# Mutating a minibinder against a sensor of ECF-type sigma factor

The target is a sensor of ECF-type sigma factor from Cyclobacteriaceae.

Target sequence: MAQRPERRPDREKLEAARVAFITNRLSISPDQAEKFWPLYNQYNDNRMDLMKKIHEINKSAEGNLSDTKARELIAERFKIQEELMALEKSFLGSITSVISPAQAFKLSEANRDFTRQLYQMQQRRGGRDN

Starting binder sequence: QFSKSFTIEILLAILEDNFDESDPYGDVYFKLEDIFENAGGGSGDDDDDDDLDIDDDSLESVLSLAEDLLSDKDPEMVEIFQQLVEELKNQ

A model of the two together, with the target as the first chain:
């Protein structure tokens, strides 16, 4: 369960809309959805955590950086990069028994289509809403 | 209800879609997220849309990085990103 201080209600609304859009676009059945979305959401949370750690490493290297510290940061960043690879392989292994390979292959495009639709919805609110 | 935070969430979604090839560690995404959180948009405040004070120079810095990130892959998305940033600056 996410922390209360991380409430971004517009993000929560967008993520709910994403779930609905992708479920419909990929024809994910109710049985598939029950298993897929917890796995996908956990994968995304873990991925974002690891990527955030790389971001923080890169920020900590701004300014003066000794060779000793640079070596430590390079090694730490590489370890996280390996964890990202392992996370991706684990996720793909988990979803192949939950959604079809064709559904899984199209997931990236479905996410891009959703994002384009978000923009279209934003334009309609600016032009059409009372 | 003004939608500054909604617009920022769309910008973040655009950047998130490009993690696989163009920004594999989310550097531009987290830079924008840091800017959003520092402006009061990232935690606990229900009226953050109208109270967001996002510095124009910070938005231009993110836009420049996003243009570099996206220009080879999706020129239409660059224009969308540019337009959304201009909407934020004019609100």
């Amino acid at each position: 369960m996410a922390q209360r201080p991380e409430r971004r209600p517009d993000r929560e609304k967008l993520e709910a809309a994403r779930v609905a859009f992708i479920t419909n676009r990929l024809s994910i059945s109710p049985d598939q959805a029950e298993k897929f979305w917890p796995l996908y959401n956990q994968y995304n949370d873990n991925r974002m955590d690891l990527m955030k750690k790389i971001h923080e490493i890169n920020k900590s290297a701004e300014g003066n950086l000794s060779d000793t510290k640079a070596r430590e940061l390079i090694a730490e960043r590489f370890k996280i990069q390996e964890e990202l690879m392992a996370l991706e392989k684990s996720f793909l292994g988990s979803i192949t028994s939950v959604i079809s390979p064709a559904q899984a292959f199209k997931l990236s495009e479905a996410n891009r289509d959703f994002t384009r639709q978000l923009y279209q919805m934003q334009q309609r609110r600016g032009g059409r809403d009372n | 209800q003004f939608s500054k935070s909604f617009t920022i969430e769309i910008l973040l979604a655009i950047l998130e879609d490009n993690f696989d090839e163009s920004d594999p560690y989310g550097d531009v995404y987290f830079k924008l997220e840091d800017i959003f959180e520092n402006a009061g948009g990232g935690s606990g405040d229900d009226d953050d849309d109208d109270d967001l004070d996002i510095d124009d120079d910070s938005l231009e810095s993110v836009l420049s990085l996003a243009e570099d990130l996206l220009s080879d892959k999706d020129p239409e998305m660059v224009e969308i990103f540019q337009q959304l940033v201009e909407e934020l600056k004019n609100q």

Nothing here has been measured: all structures and effects on binding are a model's predictions.

## 1. E16S and D27N

In the starting binder, E16 has no stable partner, while D27 hydrogen-bonds to target H55. Together, the mutations are expected to enhance affinity, and this design becomes the running best.

S16 also lacks a partner, and N27 only grazes target N58. The gain may be indirect: binder S3 now hydrogen-bonds to target D10, E9 forms a salt bridge with target R11, and D17 rests against target N111.

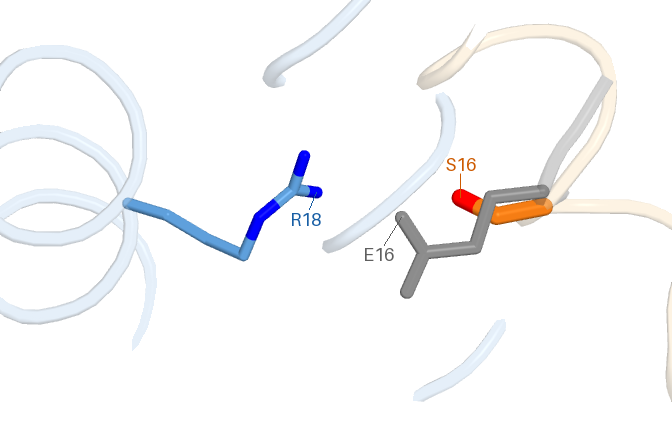
E16S near target R18, with the old side chain in gray, the new one in orange and the target in blue. Here and below, any dashes link polar atoms that lie close in one sampled model; a bond that most other predictions lack is treated as absent in the text.

## 2. D20G and L84A

D20, in binder helix 1, forms a salt bridge with target R47 and a hydrogen bond to target S108. L84, in helix 5, lies against target Y119. The predicted effect is strongly negative.

The binder can no longer be placed reliably. Removing two separate anchors may be responsible, and glycine could also loosen the helix.

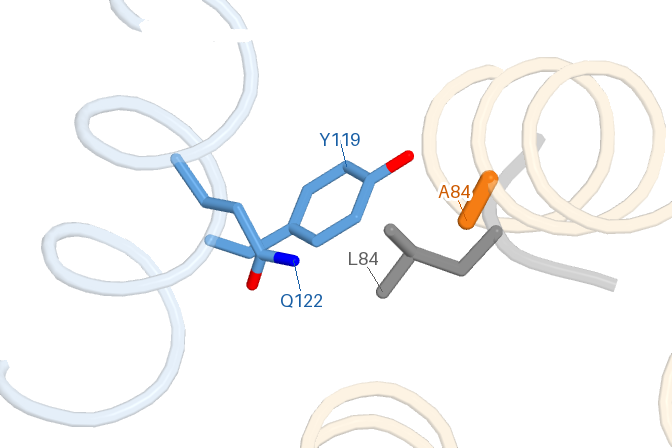
L84A beside target Y119 and Q122.

## 3. F30H, G42S and D74E

F30, in binder helix 2, covers target M48, M51, K52 and H55. In the loops, G42 brushes target R7 and R8, and D74 pairs with target R116. This design is expected to be a weaker binder than the running best.

S42 changes little, and E74 switches to target R112. H30 loses both methionines, which suggests that a small polar ring suits this greasy patch poorly.

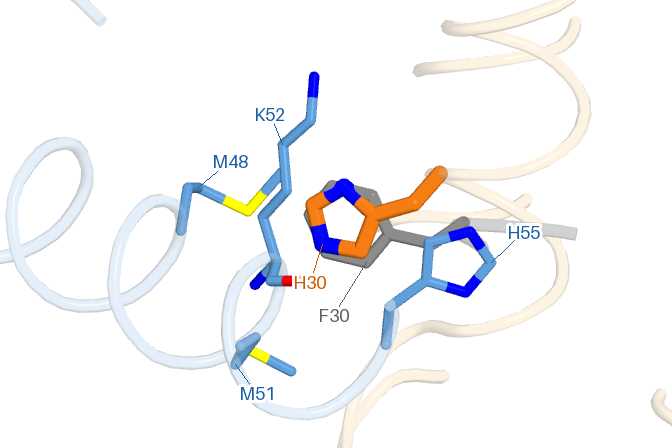
F30H with target M48, M51, K52 and H55.

## 4. I14F and Y29T

Binder I14, in helix 1, touches target T115. Y29, in helix 2, hydrogen-bonds to target R11 and leans on target M48. The mutations are expected to reduce affinity sharply.

F14 still meets T115, but T29 holds neither partner. Threonine probably lacks the reach, although the bulk of F14 may contribute.

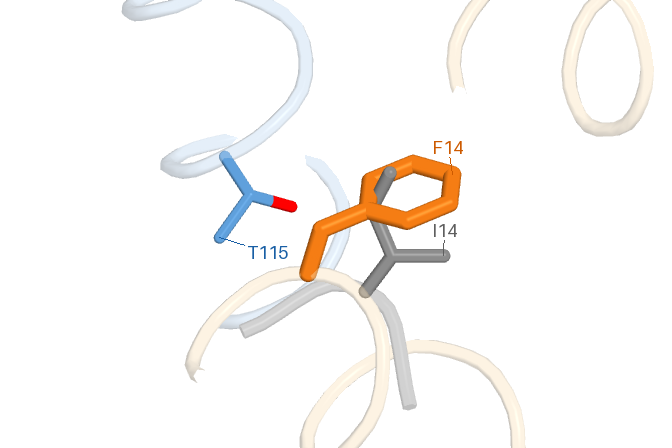
I14F next to target T115.

## 5. D17Q, F30Y and I80L

Binder D17 contacts target N111, R112 and T115, F30 covers the methionine patch, and I80 touches target Y119. The predicted effect is negative.

Q17 keeps N111 and T115 but loses R112, perhaps because it lacks the negative charge. Y30 adds a hydrogen bond to the backbone of target M48, and L80 stays on Y119. The new bond may not offset losses elsewhere, including hydrogen bonds to target D10 and Q122.

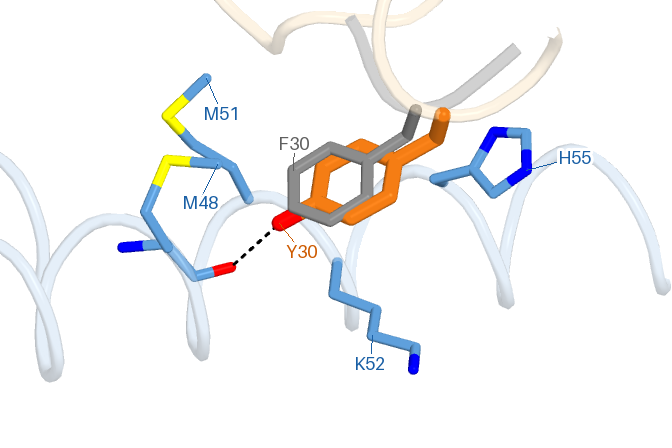
F30Y among target M48, M51, K52 and H55.

## 6. E9M and P24I

E9, in binder helix 1, forms salt bridges with target R8 and R11 and also touches target D10 and L14. Loop residue P24 skims target M51. A much weaker binder is expected.

M9 retains only L14, and three nearby binder residues lose their hydrogen bonds to D10. The glutamate's charge plausibly holds this whole end of the helix in place.

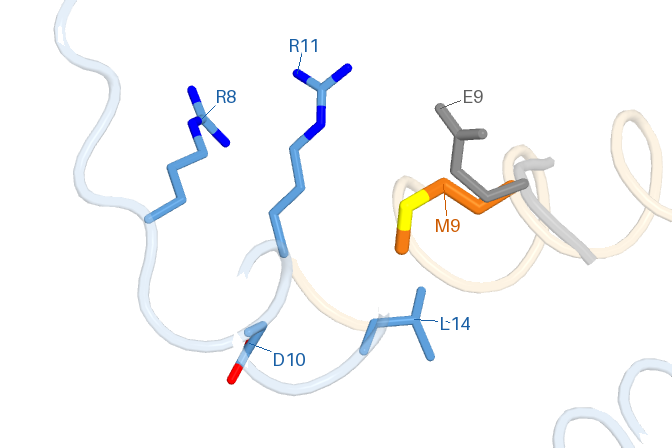
E9M with target R8, D10, R11 and L14.

## 7. F2W and F36Y

Near the binder's N terminus, F2 lies against target M121, Q122 and R125, while F36 in helix 2 meets target R8. The predicted effect is neutral, so design 1 remains the running best.

W2 touches only Q122, and Y36 keeps R8. Both positions seem to tolerate another aromatic ring.

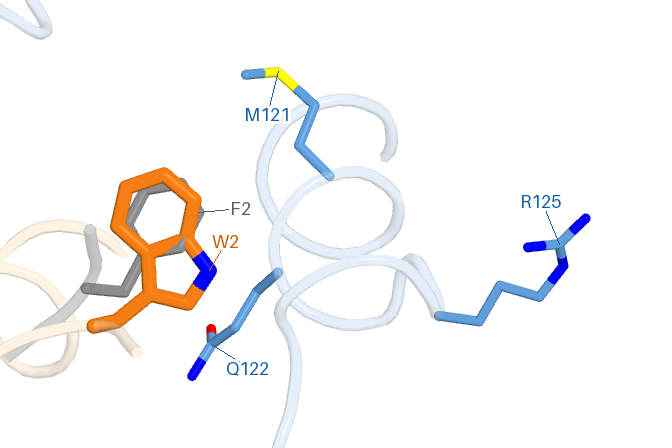
F2W near target M121, Q122 and R125.

## 8. F6A and G26E

Binder F6 sits against target D10 and L14, with its backbone hydrogen-bonded to D10. Loop residue G26 makes marginal contact with target M51. These mutations are expected to reduce affinity greatly.

A6 scarcely reaches D10, and E26 finds no partner. Alanine is probably too small. Replacing glycine may also distort the loop, since nearby binder residues D20 and Y25 lose contacts.

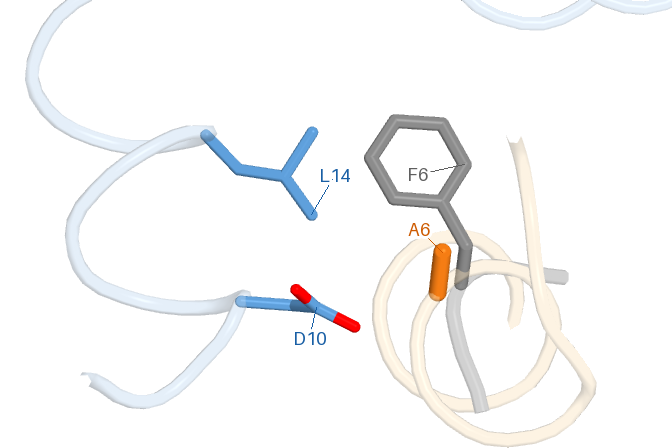
F6A beside target D10 and L14.

## 9. I14V and Y25S

Binder I14 rests on target T115, and Y25 extends from a loop to target I54, Q81 and L84. The design is expected to be a weaker binder.

V14 only just reaches T115, and S25 has no lasting contact. Both side chains shrink, so lost packing at either site could explain the result.

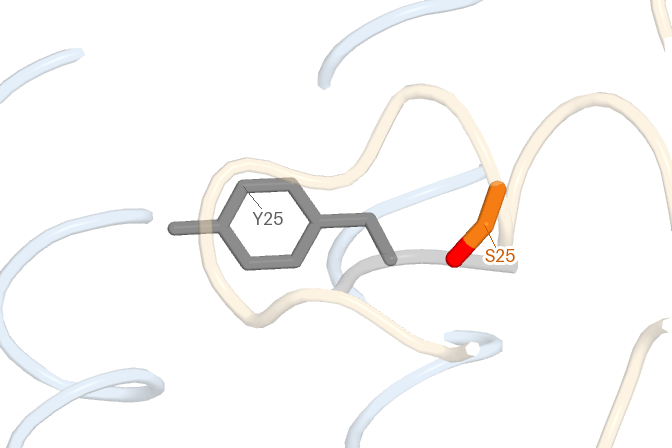
Y25S with the old binder overlaid on the new pose, where no target residue is near enough to draw.

## 10. K31D and D34L

In binder helix 2, K31 grazes target H55. D34 hydrogen-bonds to that histidine and pairs with target K59, though it lies near the like-charged target E56. The predicted effect is negative.

L34 disengages, while D31 takes over the bonds to H55 and K59. Moving the acid a turn along the helix seems an imperfect substitute, as bonds to target D10, R11 and Q122 disappear elsewhere.

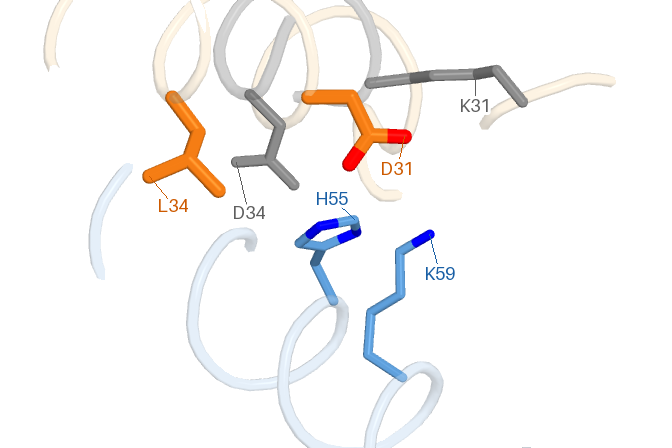
D34L and K31D with target H55 and K59.

## 11. I14N, D20Q and E33W

Binder I14 touches target T115, D20 bonds to target R47 and S108, and E33 forms salt bridges with target R8 and R11. A far weaker binder is expected.

The predicted placement is too uncertain to read contacts from. Removing two acids that face arginines is a likely cause, but the three mutations cannot be separated.

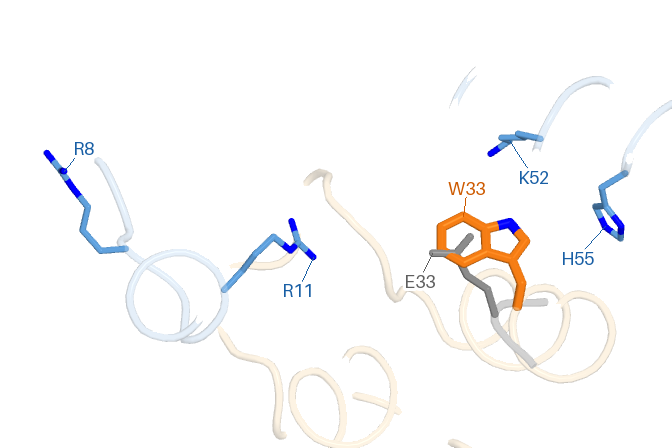
E33W with target R8, R11, K52 and H55.

## 12. N27L, D74Y and M77E

Binder N27 brushes target N58, while D74 and M77 hold target R116 by charge and packing, respectively. The mutations are expected to reduce affinity.

L27 has no stable partner, and both Y74 and E77 turn to target R112. Those new contacts apparently do not make up for leaving R116.

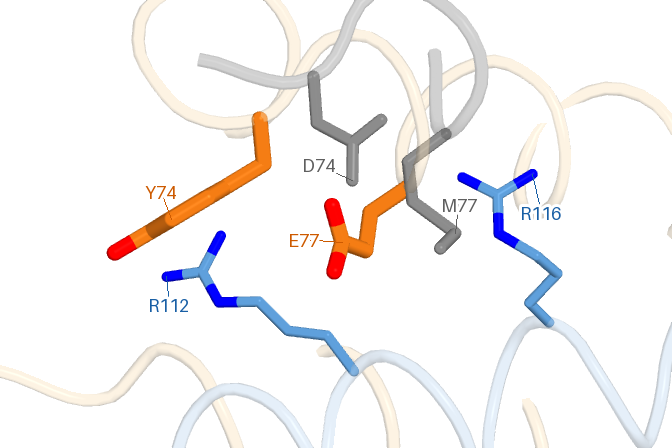
D74Y and M77E near target R112 and R116.

## 13. F6R, D34E and E87S

Binder F6 contacts target D10 and L14, D34 engages target H55 and K59, and E87 hydrogen-bonds to target Q122. Here the predicted effect is strongly negative.

E34 preserves the aspartate's contacts, whereas S87 loses its bond and R6 swings to Q122. With neighboring hydrogen bonds to D10 also gone, putting a charge at hydrophobic position 6 is a plausible cause.

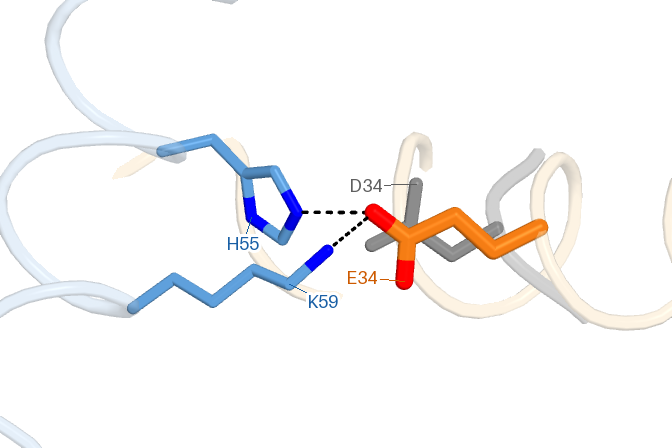
D34E beside target H55 and K59.

## 14. E9D, Y25L and D34L

Binder E9 pairs with target R8 and R11, Y25 lies on target I54, Q81 and L84, and D34 bonds to target H55 and K59. This combination is expected to reduce affinity substantially.

The binder shifts, L25 and L34 lose contact, and D9 merely skims target R11 and L14. Aspartate keeps the charge but is one carbon shorter, suggesting that reach also matters at position 9.

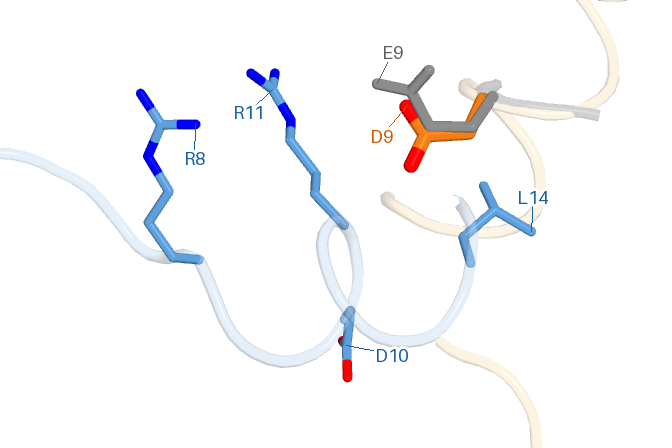
E9D with target R8, D10, R11 and L14.

## 15. F6Y and Y25L

Binder F6 meets target D10 and L14, and Y25 meets target I54, Q81 and L84. Predicted affinity is essentially unchanged, and neither mutation is kept.

Y6 preserves its contacts and adds target K13, while L25 again has no partner. Either Y25 is dispensable or other gains mask its loss. This makes E9D and D34L the likelier causes in design 14.

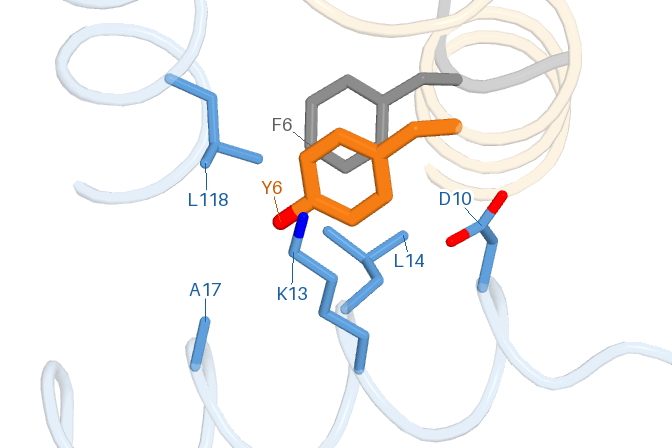
F6Y among target D10, K13, L14, A17 and L118.

## 16. F6M, D17E and F30W

Binder F6 touches target D10 and L14, D17 contacts target N111, R112 and T115, and F30 covers target M48, M51, K52 and H55. The design is expected to be a stronger binder and becomes the running best.

M6 and W30 keep the same partners. E17 adds a salt bridge with target R18 and a hydrogen bond to the backbone of T115, and binder E21 now pairs with R112. Glutamate's extra reach and tryptophan's broader face may both help, though neither is tested alone.

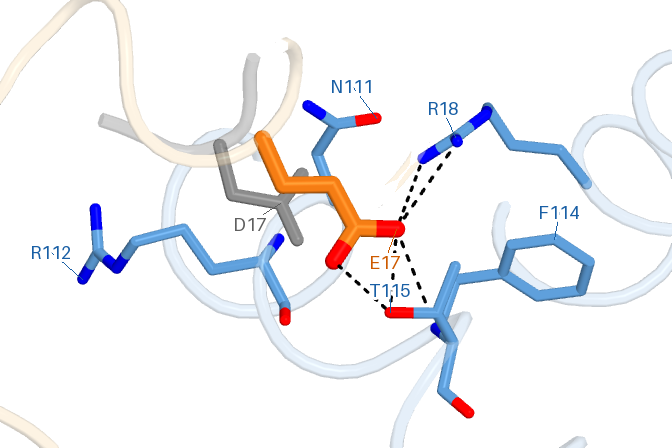
D17E with target R18, N111, R112, F114 and T115.

## 17. S3N, L12Y and L84P

Binder S3 grazes target D10, L12 skims target R8 and R11, and L84 rests on target Y119. Against the new running best, the predicted effect is strongly negative.

N3 changes little, Y12 settles against R8, and P84 still meets Y119. However, the binder shifts and its E17 loses some packing. Proline lacks the backbone NH that a helix needs, so distortion of helix 5 is a reasonable suspect.

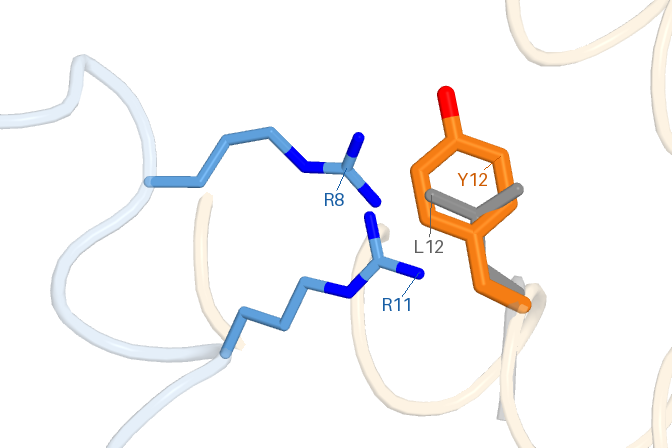
L12Y near target R8 and R11.

## 18. D20T and E37D

Binder D20 forms a salt bridge with target R47, and E37 sits near another acid, target E6. The mutations are expected to reduce affinity.

Neither new residue has a stable contact, and binder E17 loses part of its hold on target R18 and T115. Losing the salt bridge probably outweighs any relief from repulsion.

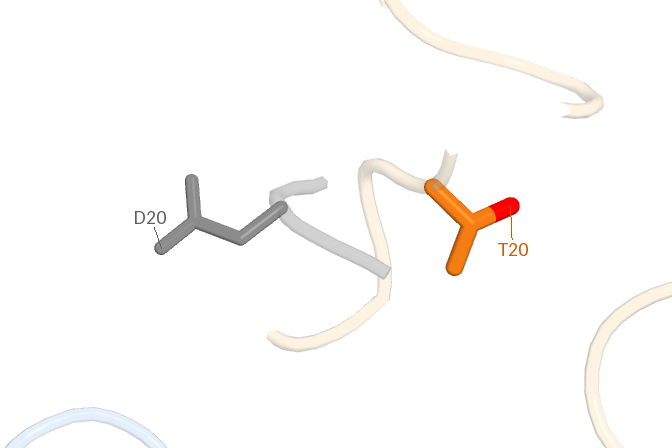
D20T with the old binder overlaid on the new pose, where no target residue lies close enough to show.

## 19. W30F and L84F

Binder W30 covers the methionine patch, and L84 touches target Y119. A weaker binder is expected.

F30 keeps the same four partners, and F84 adds target L118 and Q122, so the local contacts do not explain the result. Binder E17 loses its salt bridge with target R18, hinting that either change in size alters how the binder sits.

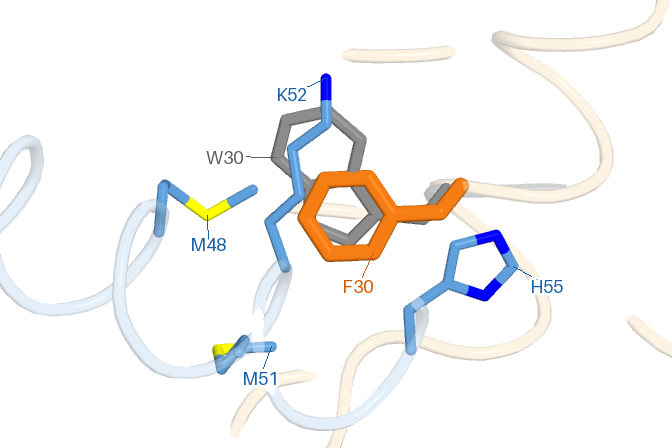
W30F with target M48, M51, K52 and H55.

## The best design and what the target wants

Design 16 is the best overall. It carries F6M, E16S, D17E, D27N and F30W, and is expected to be a much stronger binder than the starting sequence, with a confidently predicted interface.

Final binder sequence: QFSKSMTIEILLAILSENFDESDPYGNVYWKLEDIFENAGGGSGDDDDDDDLDIDDDSLESVLSLAEDLLSDKDPEMVEIFQQLVEELKNQ

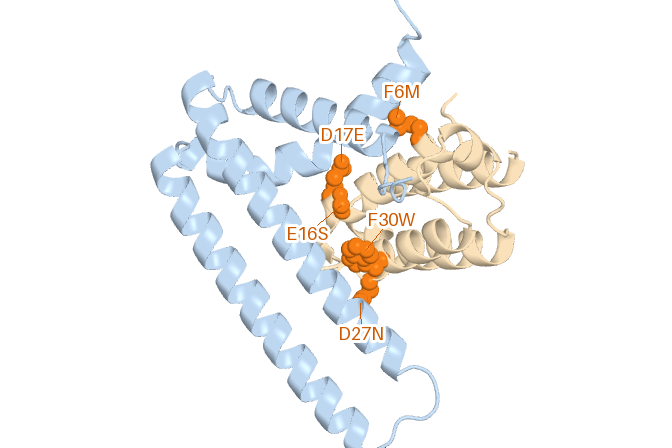
The whole final complex, with the target in pale blue, the binder in pale orange and side chains that differ from the start as orange spheres.

Because every design combines mutations, the preferences at single positions are inferences. The predictions favor binder acids that reach the target's basic residues: glutamates at 9 and 33 for R8 and R11, glutamate at 17 for R18, and aspartates at 20 for R47 and at 74 for R116. They also favor an acid at 34, facing target H55 and K59.

Among these charges, the predictions favor well-fitted hydrophobic side chains. Binder position 6 suits methionine, phenylalanine or tyrosine against target L14. Tyrosine at 29 and tryptophan at 30 suit the target's methionine patch, isoleucine at 14 fits target T115, and leucine at 84 fits target Y119.

The designs predicted to bind less well suggest what to avoid: neutralizing the paired acids, shortening E9 or Y29, placing alanine or arginine at 6, using histidine or tyrosine at 30, and putting glycine or proline into the binder's contacting helices.